# Mutating a nanobody against a four-helix bundle protein

The target is a four-helix bundle protein from Bacteroidales, and the sequence here may represent just one domain of it.

Target sequence: MASRRLLKKSIKNISSELFNDCVLLHCTHPEKTSRSEELMQEILLLNVEYVKRINHTGKGSERQFYRKLRKEFVEKAIALSKTISEA

Starting nanobody (VHH): EVQLVESGGGLVQPGGSLTLSCAASGFTFSDNVMAWYRQAPGKKRELVAGIHVDGRTYYMDSVKGRFTISRDNAKNSVYLQMNSLRAEDTAVYYCARAYVDIETLTVKEHWGQGTLVTVSS

The two are predicted to dock like this:
């Protein structure tokens, strides 16, 4: 399914950007490396959860379901990005 | 085989300027955080400047306003423009790639061999 594949690609790309934010945190504040690695774990868990939900999509309004998942993921990713920038 | 090759180091008078370059290969340059570190004799290596994938930059306090990091993704290169150089800027400068090892969820770094900058009157 094209929309399932595109959504998974978006999740992968956004997660990569969040990981790069954690890399910058590590580089700029090596005393916060443990915090950076905690945040990387949170990024991974978020990614795994949403990929799992995409793979177990119910029947019916699949397009609306994927739109809802995308919106939820983006909202959580924005919150996590803010947490990383303030860490 | 990741390779980072620094160039542009040399001897310069206080107040002078230098541009360091780093040519990178062996990885997807545009997907990686790049940085310049330096190590002065008898001191620990320290981060000088970093540049994110999206172009956001970081500078250590003592170089802020004097140094500018930039990247050119088409040339797989990162640069450090150093102005108003001071004796305390004397060090070996290293280009570095920083990335996440997904298997371990740790930050890993690759370093170049370094280029010497000497600031003396």

Numbering is sequential along each chain, rather than following an antibody scheme. The target's site is helical, spanning F19 to T28 and S36 to L44. Each design mutates the baseline, meaning the best nanobody so far, and is compared with it. All structures and binding effects are computed, not measured.

## Design 1: L to A at position 105, T to H at position 106

In the nanobody's CDR3 loop, L105 rests against target Q41 and L44, while T106 grazes target E37 and M40. On this prediction, the mutations would make binding weaker.

No reliable pose emerges. Alanine is probably too short to replace leucine's packing, though the histidine may also contribute.

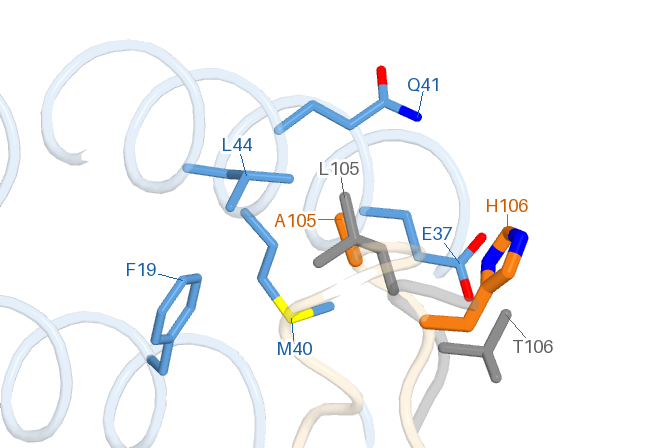
L to A at position 105 and T to H at position 106, with old side chains gray, new ones orange, and target residues including E37, M40, Q41 and L44 blue. Each close-up shows one of several predicted models, with close polar atoms joined by dashes; the text counts only contacts that most of the models share.

## Design 2: L to Y at position 105, V to S at position 107

L105, beside target Q41 and L44, becomes aromatic, and V107, against target V23 and H26, becomes polar. The calculation places this pair far below the baseline.

The new contacts are uncertain. Serine may leave a nonpolar patch poorly covered, or tyrosine may be too bulky.

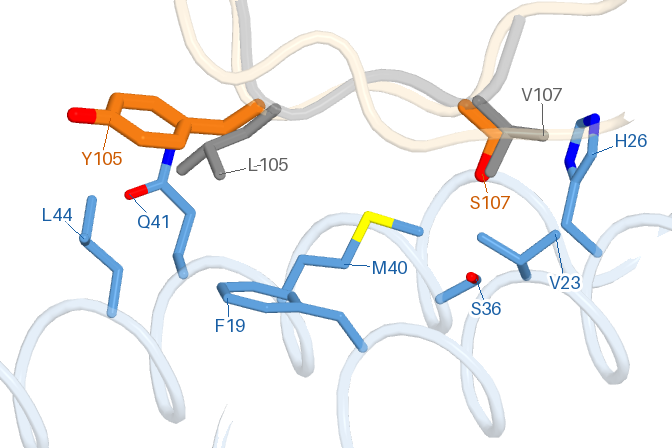
L to Y at position 105 and V to S at position 107, with target V23, H26, Q41 and L44.

## Design 3: Y to R at position 58, V to D at position 107

Y58 in CDR2 leans on target T28, and V107 meets target V23 and H26. In brief, the predicted result is much worse.

The model cannot place this nanobody with confidence. Both mutations put charges at packing positions, where shedding water is likely to be costly.

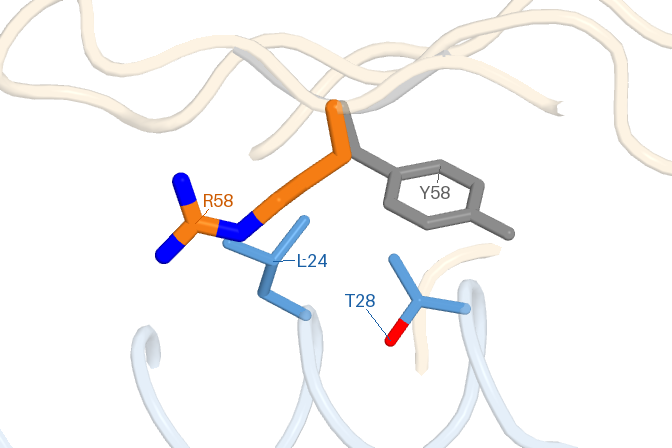
Y to R at position 58, laid onto the baseline's pose, with target L24 and T28.

## Design 4: H to I at position 52, L to R at position 105

H52 in CDR2 touches target N20 and L24 and hydrogen-bonds to target D21. L105 contacts target Q41 and L44. Predicted binding deteriorates sharply.

There is no dependable structure to inspect. Isoleucine's side chain cannot make the hydrogen bond, and arginine adds charge where leucine packs, so either could be responsible.

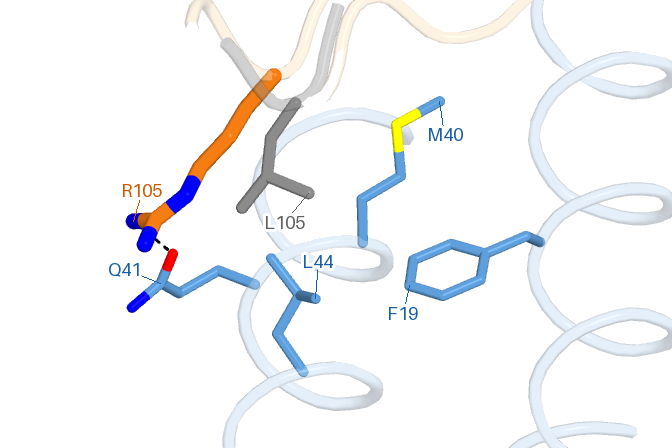
L to R at position 105, with target F19, M40, Q41 and L44.

## Design 5: V to Y at position 33, V to S at position 53

V33 in CDR1 sits against target N20 and V23, and V53 in CDR2 also meets target N20. The prediction flags affinity as down.

The pose is unresolved. Tyrosine may crowd a space suited to valine, while serine may give up some packing.

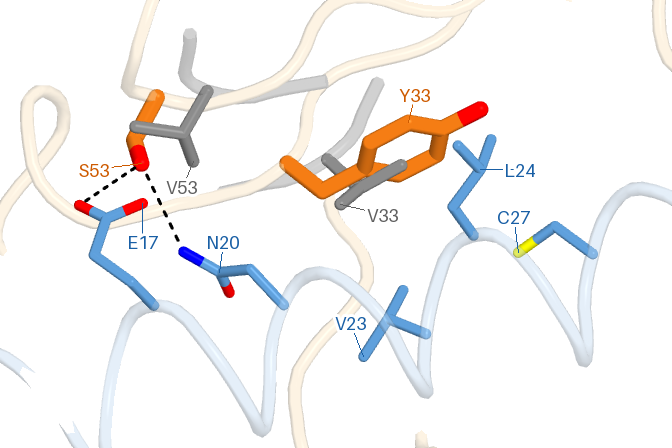
V to Y at position 33 and V to S at position 53, with target N20, V23 and L24.

## Design 6: R to H at position 56

R56 in CDR2 forms a salt bridge with target D21. The computed verdict on this single mutation is a loss.

Histidine's placement is uncertain, but it is shorter than arginine and mostly uncharged at neutral pH, so it probably gives up the salt bridge.

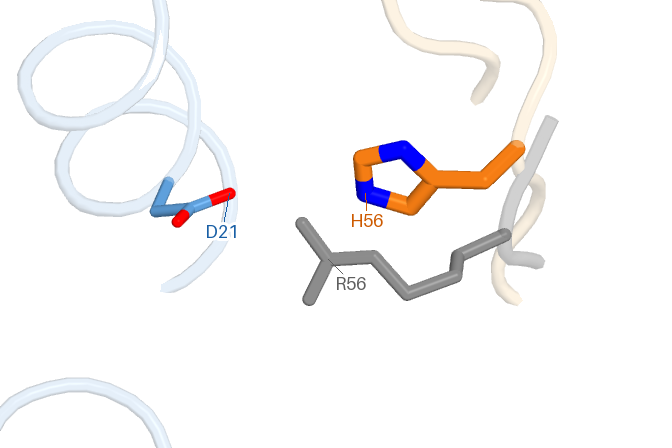
R to H at position 56, with target D21.

## Design 7: Y to A at position 58, V to I at position 107

Y58 loses the ring that meets target T28, while V107, against target V23 and H26, grows by one carbon. Together, the mutations are expected to weaken binding.

No trustworthy pose is available. Removing the ring is the more drastic change and a plausible cause, but this design cannot separate the two.

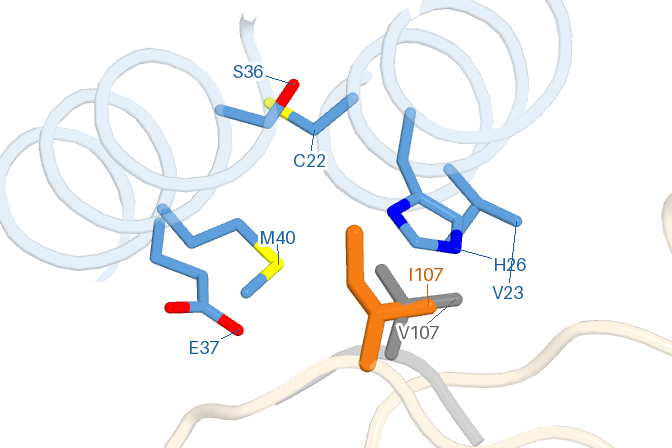
V to I at position 107, with target V23, H26, E37 and M40.

## Design 8: Y to F at position 58

Here Y58, next to target T28, loses only its hydroxyl. The calculation puts the design about level with the baseline, which remains the starting nanobody.

F58 lies against target L24, C27 and T28. The hydroxyl appears dispensable, and the wider set of contacts brings no clear benefit.

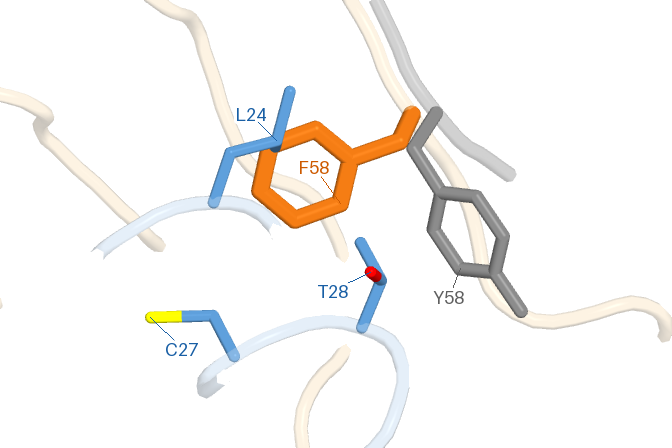
Y to F at position 58, with target L24, C27 and T28.

## Design 9: V to P at position 100

V100 in CDR3 contacts target F19 and M40. In a word, the prediction is better, and this design becomes the baseline.

P100 meets target F19 and V23. Elsewhere, nanobody L105 reaches target M40, and nanobody E109 gains a hydrogen bond to target H26. Proline restricts the backbone, so it may hold CDR3 in a shape that suits the helices.

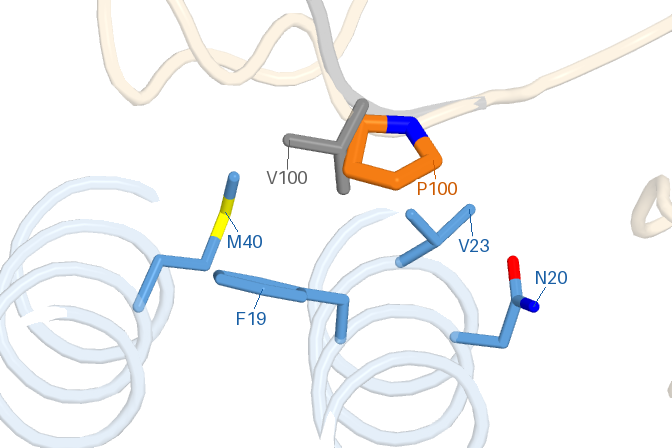
V to P at position 100, with target F19, V23 and M40.

## Design 10: Y to F at position 58, E to K at position 109

Y58 touches target T28, and E109 in CDR3 hydrogen-bonds to target H26. Modelled binding improves, and both mutations join P100 in the baseline.

F58 and K109 keep those same contacts, which leaves the gain unexplained. Since F58 alone is neutral on the earlier baseline, lysine is the likelier contributor, perhaps because positive charge suits a site containing the target's acidic D21 and E37.

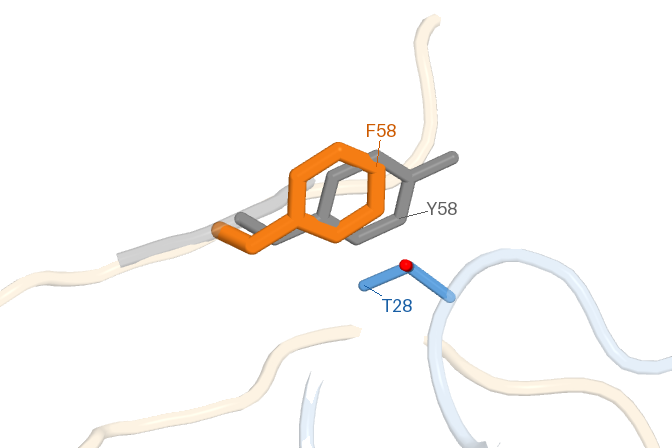
Y to F at position 58, with target T28.

## Design 11: V to D at position 33, V to A at position 107

V33 contacts target N20 and V23, and V107 contacts target V23 and H26. Predicted affinity is steeply down.

The geometry is unreliable, but both mutations plausibly disrupt the nonpolar cover over target V23, one by adding charge and the other by removing bulk.

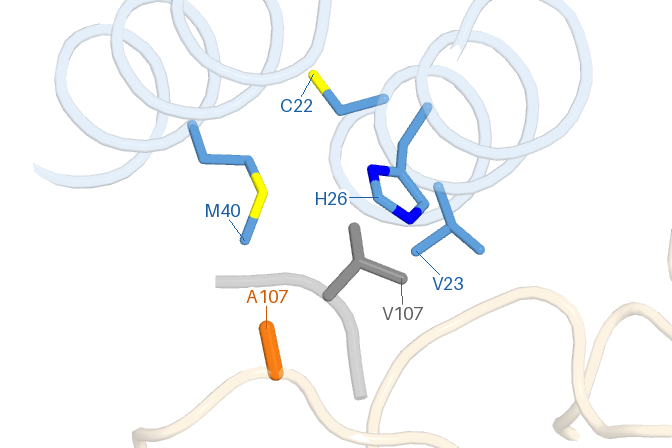
V to A at position 107, laid onto the baseline's pose, with target C22, V23, H26 and M40.

## Design 12: T to E at position 106, V to W at position 107

T106 now rests on target E37, with V107 still against target V23 and H26. The model ranks this pair far beneath the baseline.

It offers no convincing pose. Glutamate could repel target E37, and tryptophan could overfill the space between the helices.

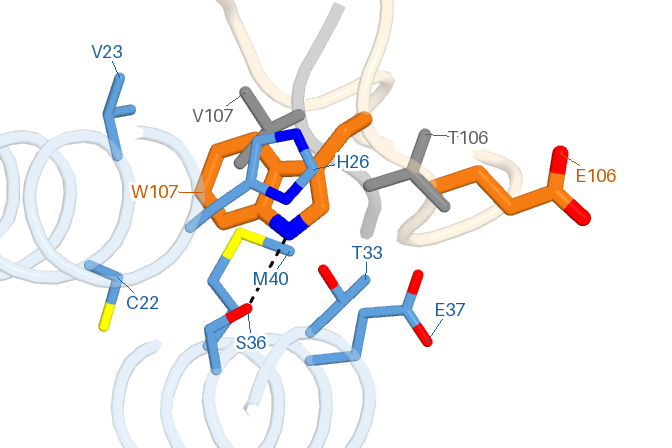
T to E at position 106 and V to W at position 107, with target V23, H26, E37 and M40.

## Design 13: A to V at position 98, V to I at position 107

A98 in CDR3 only brushes target V23 and C27, while V107 presses on target V23 and H26. The predicted result is better, and both mutations enter the baseline.

V98 now packs against target V23 and C27. I107 keeps valine's contacts, adds target E37 and M40, and makes a backbone hydrogen bond to that glutamate. Nanobody F58, P100 and K109 gain packing against target C27, M40 and H26 respectively, while nanobody L47 loses target T28 and nanobody H52 loses target N20. Modestly larger side chains probably fill spare room, though neither mutation is tested alone. I107 also appears in design 7, which suggests that A58 is the liability there.

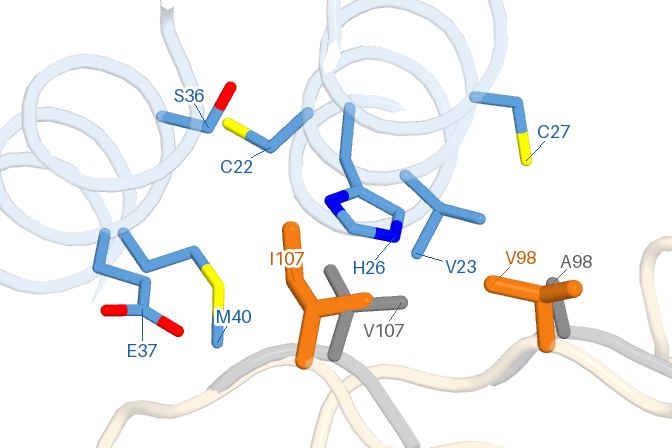
A to V at position 98 and V to I at position 107, with target V23, H26, C27, E37 and M40.

## Design 14: V to P at position 53

In this baseline, V53 makes only glancing contact with target N20. Predicted binding remains comparable, and the baseline keeps valine.

P53 is similarly peripheral, which may explain the tolerance. Nanobody L47 picks up target C27 and nanobody H52 regains target N20, without evident benefit.

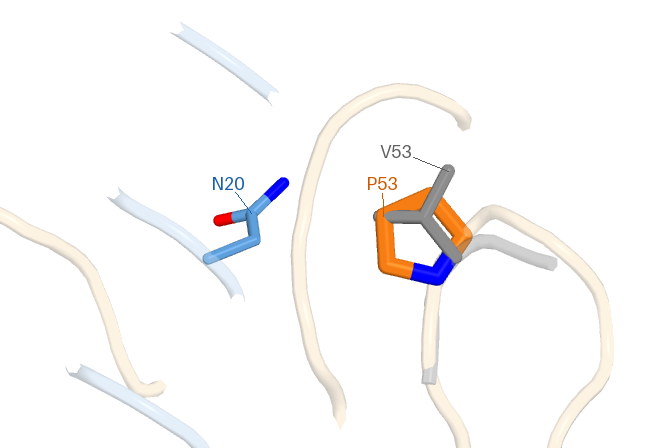
V to P at position 53, with target N20.

## Design 15: P to I at position 100

P100 lies against target F19, V23 and M40. The calculation flags a large drop in affinity, so proline stays.

I100 touches the same residues, but its loop neighbours change: I102 loses target F19, and K109 loses its packing against target H26. Nanobody H52 regains target N20. As in design 9, proline's advantage seems to lie in shaping the loop.

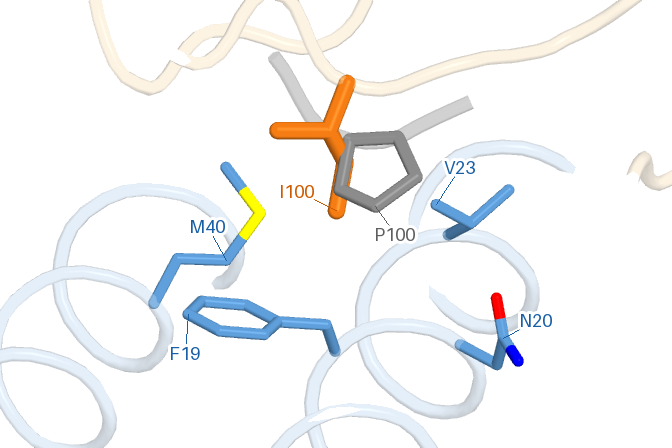
P to I at position 100, with target F19, V23 and M40.

## Design 16: I to L at position 102, L to D at position 105

I102 in CDR3 contacts target F19, and L105 covers target M40, Q41 and L44. The computed verdict is a heavy loss, and the baseline stands.

L102 retains target F19, whereas D105 only skims target E37, M40, Q41 and L44. Aspartate is the likelier cause, being short and charged on a largely nonpolar patch, although the two mutations are not separated.

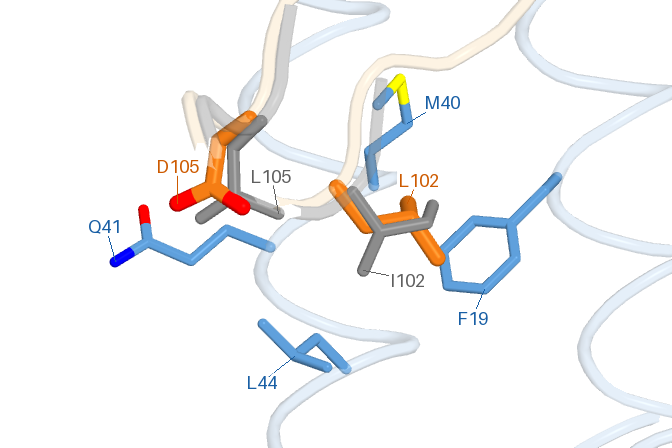
I to L at position 102 and L to D at position 105, with target F19, M40, Q41 and L44.

## The final nanobody

Design 13 is the best overall, with predicted binding far better than the start's. It carries Y to F at position 58, A to V at position 98, V to P at position 100, V to I at position 107 and E to K at position 109, and its interface is modelled with confidence.

Final sequence: EVQLVESGGGLVQPGGSLTLSCAASGFTFSDNVMAWYRQAPGKKRELVAGIHVDGRTFYMDSVKGRFTISRDNAKNSVYLQMNSLRAEDTAVYYCARVYPDIETLTIKKHWGQGTLVTVSS

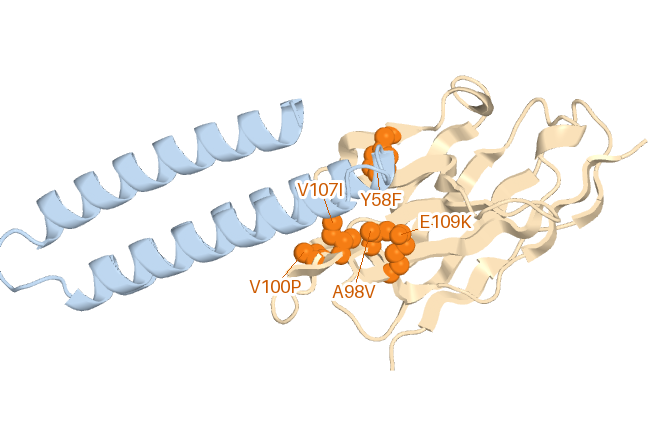
The whole final complex, with the target pale blue, the nanobody pale orange and side chains that differ from the start as orange spheres.

## What this target wants from a binder

The predictions favor a closely fitted, mostly hydrophobic CDR3. Proline at position 100 sits over target F19, V23 and M40, with isoleucine at 102 beside target F19. Leucine at 105 covers target M40, Q41 and L44. Valine at 98 and isoleucine at 107, favored as a pair, flank target V23.

Around this core, they favor valine at nanobody position 33, an aromatic ring at 58 over target L24, C27 and T28, and arginine at 56 for the salt bridge to target D21. Lysine at 109, next to target H26, probably helps. The best design also keeps H52 against target L24 and T106 against target E37, while position 53 tolerates proline.

The predictions argue against exchanging nanobody P100 for a branched side chain or R56 for histidine. Designs also fare poorly with charge at packing positions 33, 58, 105 or 107, small side chains at 58, 105 or 107, or bulky aromatics at 33, 105 or 107. Those warnings about charge and size come from paired mutations, so each is less certain for any single position.